Interviewer: The target is a bacterial polymerase beta nucleotidyltransferase domain-containing protein: MVYTIDELREFIEPIARKYRLRAVYLFGSYARNNATDSSDVDILVDREGSVIRSMFDMGGLYADLCDNIGREVDLVTTQTLEQKSTQERMPWFVDNLQKEKVKIYEQR

The starting binder is a nanobody, numbered sequentially along its chain: QLQLVESGGGLVQAGGSMRLSCAASGSLSGYLVGWHRQAPGKQRELVAAILGDDLYYDDSVKGRFTISRDNTKNTVYLQMNSLKVEDTAVYYCARYDDDVAMRAYWGQGTQVTVSS

Structure prediction before any mutation:
């Protein structure tokens, strides 16, 4: 089954509020509108000002997303995307993600 | 493909002890490895995790559960003591890859049932 972006927003929004994420974006096949039944859900989070303090909190966030969506997730943070090492190692990934990302949640 | 296999679950009386094992087909060294559990009708929750020398425990299990790692066997353990009926759940091991994208590799789970 292929989710709509509105369905993904409904699954993700309560988790984004729980962790006080600043913003959440989709990227990858769902953002490009070419997802299939086997596609992972690719999620970029902006955790600035959030309750996340450690990799253990990131693990909790990851597990909540997987459980609520019912699909495998690839989770990227804006912090990781902005690291020089990431940009040097994976320039096409960074460039494509920035071009295709779709904002689905924003804290005000 | 990394494979994780949990073992050691079963039926145990309240107050008893049980040790779960998570054997990996690849290295667990340097990765965040977590034990999660899912009770009937509830969401999966992180119970304990290990990353290097750092340990995490959920408040509901502190002082009763101990996570440990044997890198020579690519195995992570969960020692569960003073078990309670509310500890009844399927326990899952996860290794989190944390390169650019975070992704978990999950085992199939092992049932732990605590009888009163």
């Amino acid at each position: 089954m292929v989710y709509t972006i509105d369905e993904l927003r409904e699954f993700i929004e309560p988790i984004a509020r729980k962790y006080r994420l600043r913003a959440v974006y989709l990227f990858g096949s769902y953002a490009r509108n070419n997802a299939t039944d086997s596609s992972d859900v690719d999620i970029l989070v902006d955790r600035e000002g959030s309750v996340i303090r450690s990799m253990f909190d990131m693990g909790g966030l990851y597990a909540d997303l997987c459980d609520n969506i019912g699909r495998e997730v690839d989770l990227v943070t804006t912090q990781t995307l902005e690291q020089k090492s990431t940009q040097e190692r994976m320039p096409w990934f960074v460039d494509n993600l920035q071009k295709e990302k779709v904002k689905i949640y924003e804290q005000r | 493909q990394l494979q994780l296999v949990e073992s050691g679950g079963g039926l145990v009386q309240a107050g008893g002890s049980m040790r779960l094992s998570c054997a990996a087909s690849g290295s667990l060294s340097g990765y965040l490895v977590g034990w999660h559990r899912q009770a009937p009708g509830k969401q999966r929750e992180l119970v304990a995790a290990i990353l290097g020398d750092d340990l995490y425990y959920d408040d509901s299990v502190k002082g009763r559960f101990t996570i440990s790692r044997d890198n020579t066997k690519n195995t992570v353990y969960l020692q569960m003591n003073s078990l309670k009926v509310e500890d009844t759940a399927v326990y899952y091991c996860a290794r989190y890859d944390d390169d650019v994208a975070m992704r978990a590799y999950w085992g199939q789970g092992t049932q732990v049932t605590v009888s009163s």

Where do they meet?

Designer: The binder's CDR1 and CDR2 loops cover target Met55 and Phe56, on a helix. CDR3 reaches target Tyr62, the strand around Leu75, acidic Asp40 and Asp74, and a hydrophobic patch at Met90 and Phe93. Every structure and outcome here is computed, not measured.

Interviewer: Binder Tyr56 rests on target Phe56, and binder Met102 on target Met58, Tyr62 and Leu75. Would p.Tyr56Met/p.Met102Val hurt the grip?

Designer: Yes, it is predicted to weaken binding. Val102 keeps a backbone hydrogen bond to target Leu75 but stops packing against it and Met58, perhaps lacking reach.

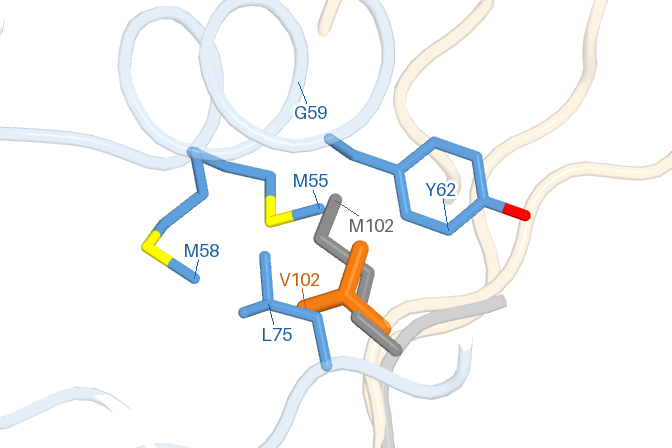
Mutation p.Met102Val (old side chain gray, new orange) near target Met58, Tyr62 and Leu75 (blue). Throughout, dashed lines are the polar contacts of just the one model drawn; the text counts only contacts that most of the models share.

Interviewer: Binder Val100 contacts target Thr86, Met90 and Phe93, while binder Ala101 grazes the strand. After p.Val100Tyr/p.Ala101Trp, is binding more or less avid?

Designer: Far less, by prediction. No reliable pose emerges; two bulky aromatics may crowd CDR3.

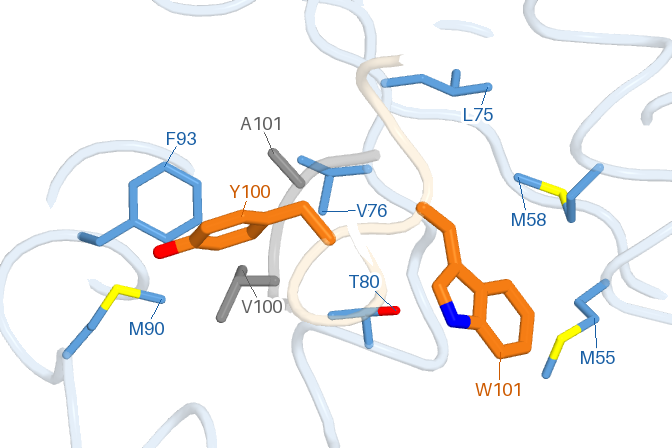
Mutations p.Val100Tyr/p.Ala101Trp near target Leu75, Met90 and Phe93.

Interviewer: If p.Tyr56Phe/p.Val100Thr altered the residues facing target Phe56 and the hydrophobic patch, would binding suffer?

Designer: Yes, predicted binding suffers badly, and the pose is uncertain. Threonine's hydroxyl may suit that patch poorly, though neither mutation is isolated.

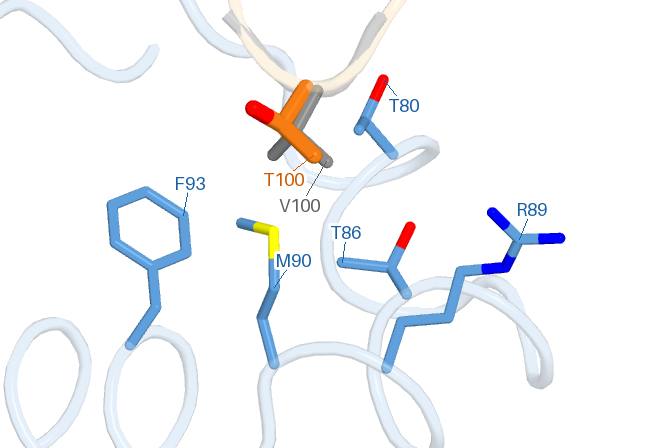
Mutation p.Val100Thr near target Met90 and Phe93.

Interviewer: Binder Tyr56 and Asp98 lie against target Phe56 and Met55, respectively. Would p.Tyr56Asn/p.Asp98Asn hurt the grip?

Designer: No, predicted binding improves, making this design the template for further mutations. Both asparagines keep those contacts, and binder Met102 gains target Met55. Removing a charge beside methionine might help, but either mutation could be responsible.

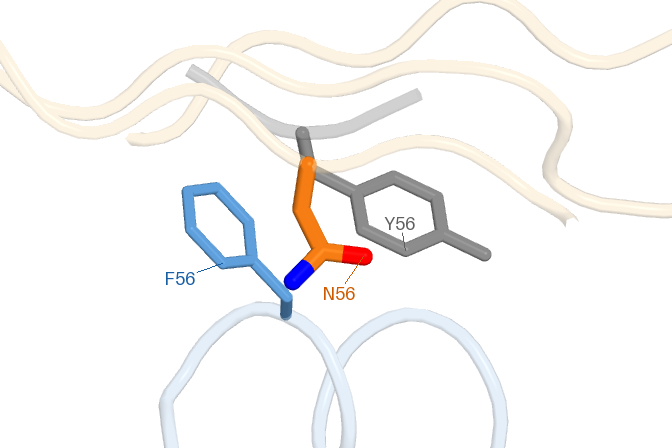
Mutation p.Tyr56Asn beside target Phe56.

Interviewer: Binder Leu32, in CDR1, covers target Met55 and Phe56; binder Ala101 skims the strand. How does p.Leu32Phe/p.Ala101Pro bind?

Designer: More avidly, the predictions suggest, so it becomes the template. Phe32 keeps both partners, and Pro101 settles against target Asp74. Binder Trp106 gains target Tyr62, while binder Val100 trades target Thr86 for Val76. A broader hydrophobic face or a stiffer loop could explain it.

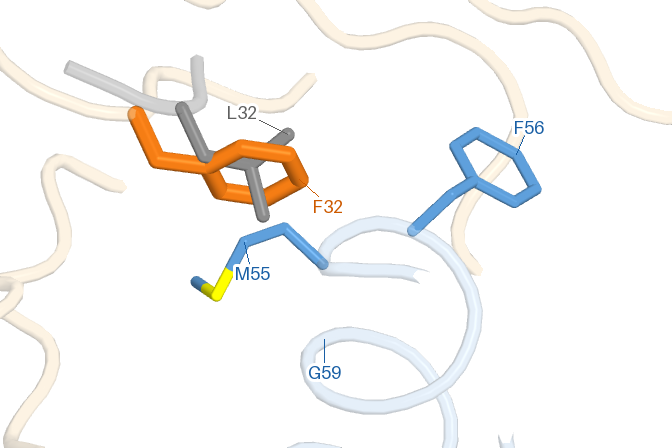
Mutation p.Leu32Phe beside target Met55 and Phe56.

Interviewer: Binder Asn56 touches target Phe56. Binder Tyr96 lies on target Gly59 and Tyr62, hydrogen-bonding to the glycine's backbone. Would binding suffer with p.Asn56Ser/p.Tyr96Gln?

Designer: Yes, severely in the predictions, with no dependable pose. Glutamine probably cannot replace a flat ring against the helix.

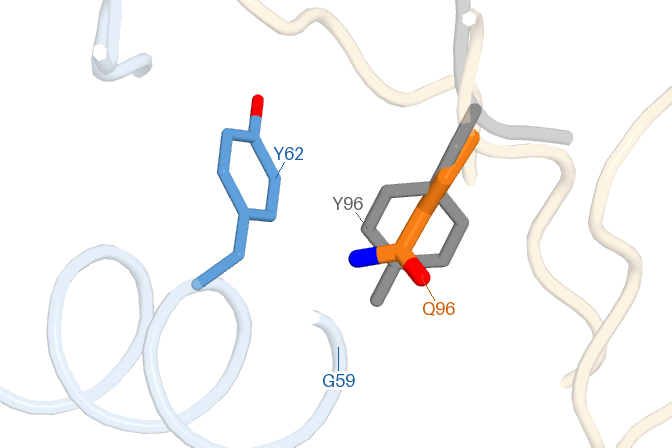
Mutation p.Tyr96Gln beside target Gly59 and Tyr62.

Interviewer: Binder Val100 occupies the hydrophobic patch, and Pro101 meets target Asp74. Would p.Val100Phe/p.Pro101Ser loosen the grip?

Designer: Yes, weaker binding is expected. Phe100 adds target Leu81 and Thr86, but Ser101 only brushes the strand, and binder Tyr96 loses its hydrogen bond. The extra contacts may come at the expense of the loop's fit.

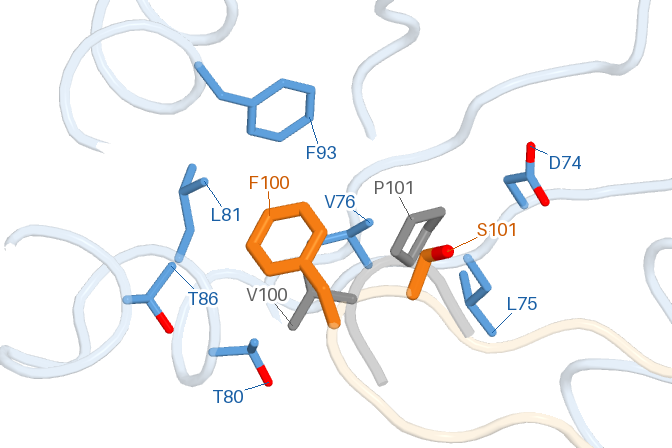
Mutations p.Val100Phe/p.Pro101Ser near target Asp74, Leu81 and Phe93.

Interviewer: Binder Leu51, in CDR2, now lacks a steady partner; Pro101 still meets target Asp74. After p.Leu51Glu/p.Pro101Ala, is binding stronger or weaker?

Designer: Stronger, as computed, and this becomes the template. Glu51 merely grazes target Met55, and Ala101 the strand, but binder Asn98 and Val100 regain target Met55 and Thr86, respectively. Other contacts disappear, so the cause is unclear.

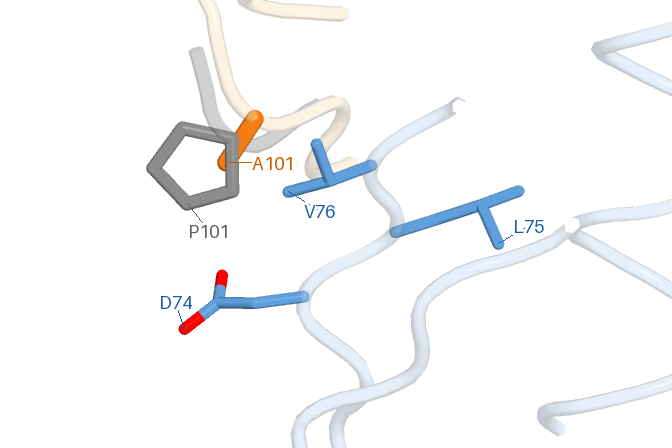
Mutation p.Pro101Ala beside target Asp74, Leu75 and Val76.

Interviewer: Binder Phe32 covers target Met55 and Phe56, and binder Tyr57 brushes the latter. Would p.Phe32Leu/p.Tyr57Leu make binding suffer?

Designer: Yes, predicted binding drops sharply. Leu32 loses target Phe56, while Leu57 remains peripheral. The missing ring at 32 may matter, though Tyr57 could also support the binder's fold.

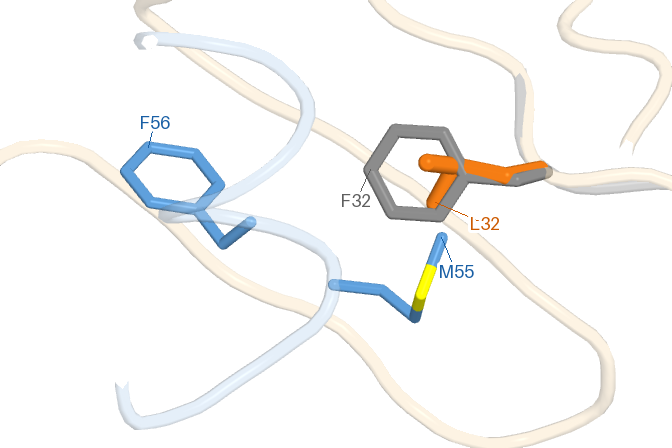
Mutation p.Phe32Leu beside target Met55 and Phe56.

Interviewer: Binder Glu51 and Ala101 hardly reach target Met55 and the strand. Would p.Glu51Leu/p.Ala101Ser hurt?

Designer: Yes, modelled binding weakens. Leu51 finds no steady partner, Ser101 stays marginal, and binder Met102 loses target Met55. These contacts offer little explanation.

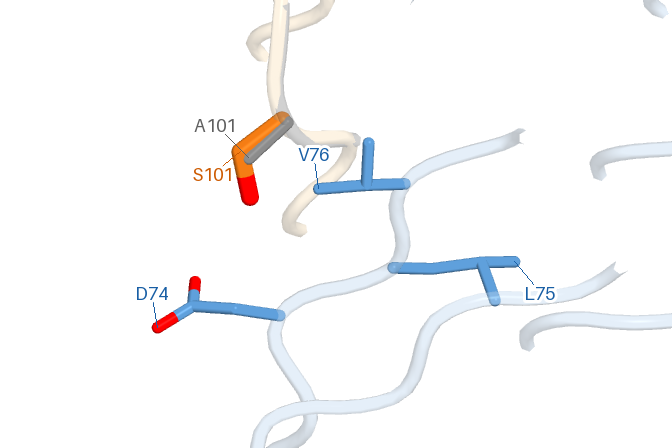
Mutation p.Ala101Ser beside target Asp74, Leu75 and Val76.

Interviewer: Binder Ala49 abuts target Phe56, and binder Met102 bridges the target's helix and strand. Does p.Ala49Leu/p.Met102Gln bind more or less avidly?

Designer: Much less, by prediction, without a trustworthy pose. Leucine may crowd target Phe56, or glutamine may be too polar for methionine's hydrophobic surroundings.

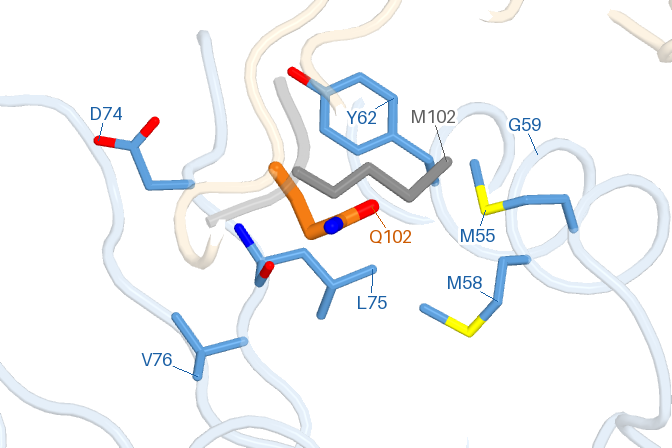
Mutation p.Met102Gln, laid onto the template's pose, near target Met58, Tyr62 and Leu75.

Interviewer: Binder Asn56 contacts target Phe56; binder Ala104 nestles against target Tyr62, hydrogen-bonding through its own backbone. Would binding suffer with p.Asn56Trp/p.Ala104Ile?

Designer: Yes, a large loss is predicted. The pose is unresolved, and either larger side chain might obstruct docking.

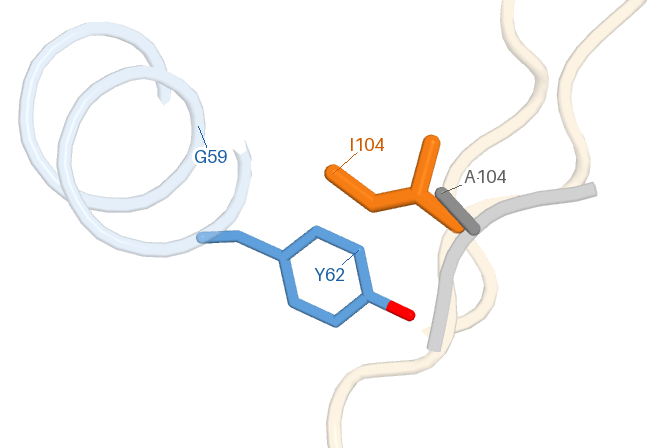
Mutation p.Ala104Ile near target Gly59 and Tyr62.

Interviewer: At those same contacts, would p.Asn56Asp/p.Ala104Leu hurt the grip?

Designer: Yes, greatly, as modelled. Both residues keep their partners, but binder Phe32 loses target Phe56 and binder Tyr96 loses target Tyr62. Leucine may wedge the surfaces apart.

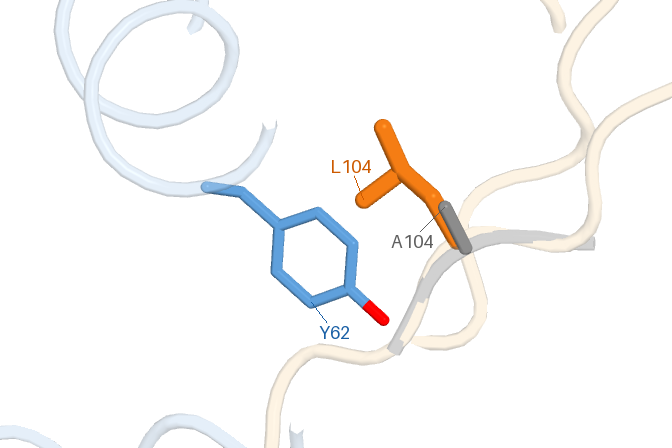
Mutation p.Ala104Leu beside target Tyr62.

Interviewer: And with p.Asn56Gly/p.Ala104Leu, again facing target Phe56 and Tyr62, is binding tighter or looser?

Designer: Far looser in the predictions. Gly56 scarcely touches its partner, and binder Phe32 and Tyr96 lose the same contacts. That repetition implicates the shared leucine without isolating it.

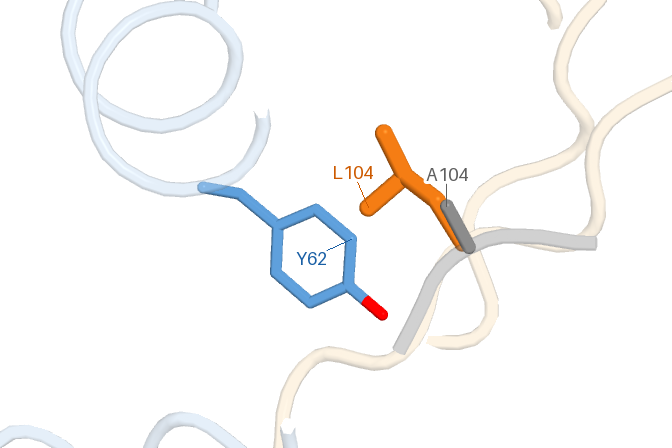
Mutation p.Ala104Leu with target Tyr62.

Interviewer: Binder Val100 sits on the hydrophobic patch, and Met102 between helix and strand. Would binding suffer with p.Val100Ser/p.Met102Glu?

Designer: Yes, computed binding falls steeply, leaving no convincing pose. Serine offers little hydrophobic surface, and burying glutamate near target Asp74 is probably costly.

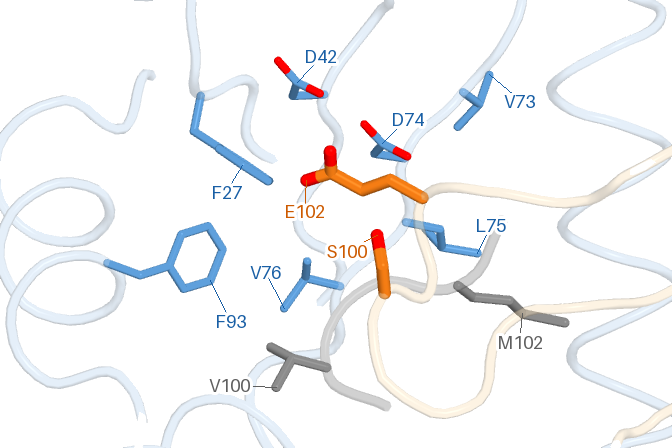
Mutations p.Val100Ser/p.Met102Glu, laid onto the template's pose, near target Asp74, Leu75 and Phe93.

Interviewer: Binder Phe32 covers target Met55 and Phe56. Binder Arg103 forms salt bridges with target Asp40 and Asp74 and leans on Glu72. Would p.Phe32Lys/p.Arg103Ser hurt?

Designer: Yes, much weaker binding is predicted. No pose is reliable, plausibly because aromatic packing and charge pairing are removed together.

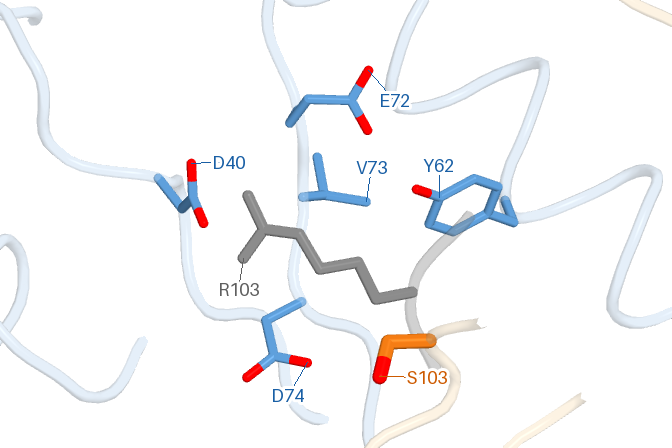
Mutation p.Arg103Ser near target Asp40, Glu72 and Asp74.

Interviewer: Binder Asn56 meets target Phe56, and binder Arg103 holds those aspartates. After p.Asn56Gly/p.Arg103Lys, is binding more or less avid?

Designer: Far less, as computed. Gly56 makes little contact, and Lys103 forms neither salt bridge despite its charge. Arginine's reach and forked tip probably matter, though glycine may contribute.

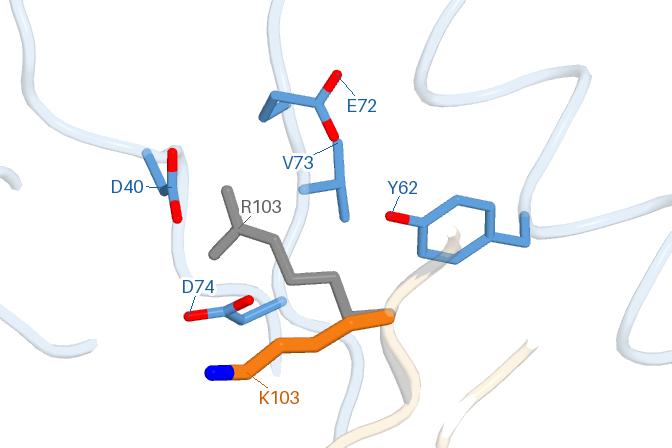
Mutation p.Arg103Lys near target Asp40 and Asp74.

Interviewer: With binder Asn56 on target Phe56 and binder Val100 on target Thr80, Thr86, Met90 and Phe93, would p.Asn56Phe/p.Val100Met make binding suffer?

Designer: Yes, it is expected to weaken. The new phenylalanine keeps its partner, but Met100 loses target Thr80. Compact valine may fit better than flexible methionine.

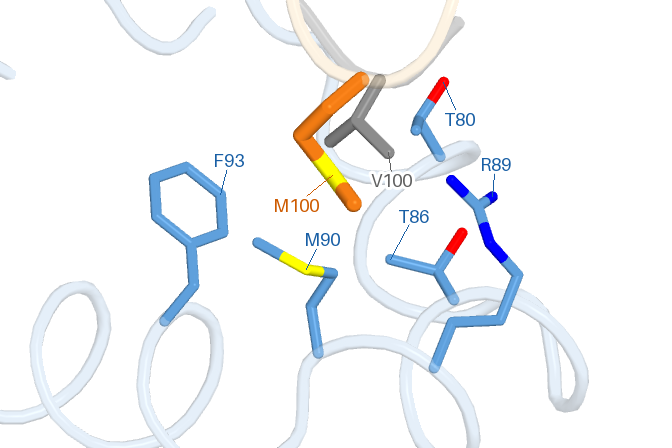
Mutation p.Val100Met near target Thr80, Met90 and Phe93.

Interviewer: Which design comes out best?

Designer: The template carrying p.Leu32Phe/p.Leu51Glu/p.Tyr56Asn/p.Asp98Asn, predicted to bind far better than the start, with a confidently modelled interface: QLQLVESGGGLVQAGGSMRLSCAASGSLSGYFVGWHRQAPGKQRELVAAIEGDDLNYDDSVKGRFTISRDNTKNTVYLQMNSLKVEDTAVYYCARYDNDVAMRAYWGQGTQVTVSS

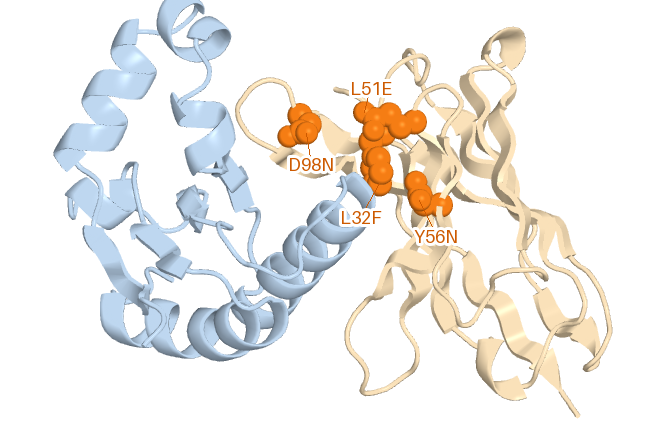
The final complex, target pale blue and binder pale orange, with side chains changed from the start as orange spheres.

Interviewer: What does this target want from a binder?

Designer: Mutations come in pairs, so individual preferences are inferences. The predictions favor aromatic binder residues against the helix: Phe32 over target Met55 and Phe56, and Tyr96 over target Gly59 and Tyr62. In CDR3 they favor compact, hydrophobic Val100 on the patch, long, nonpolar Met102 between helix and strand, Arg103 pairing with both target aspartates, and small Ala104 against target Tyr62. Asparagines at binder 56 and 98 and glutamate at 51 accompany gains, for less certain reasons.

On the binder, they disfavor polar replacements at 100 or 102, extra bulk at 100 or 104, and replacing Arg103, even with lysine.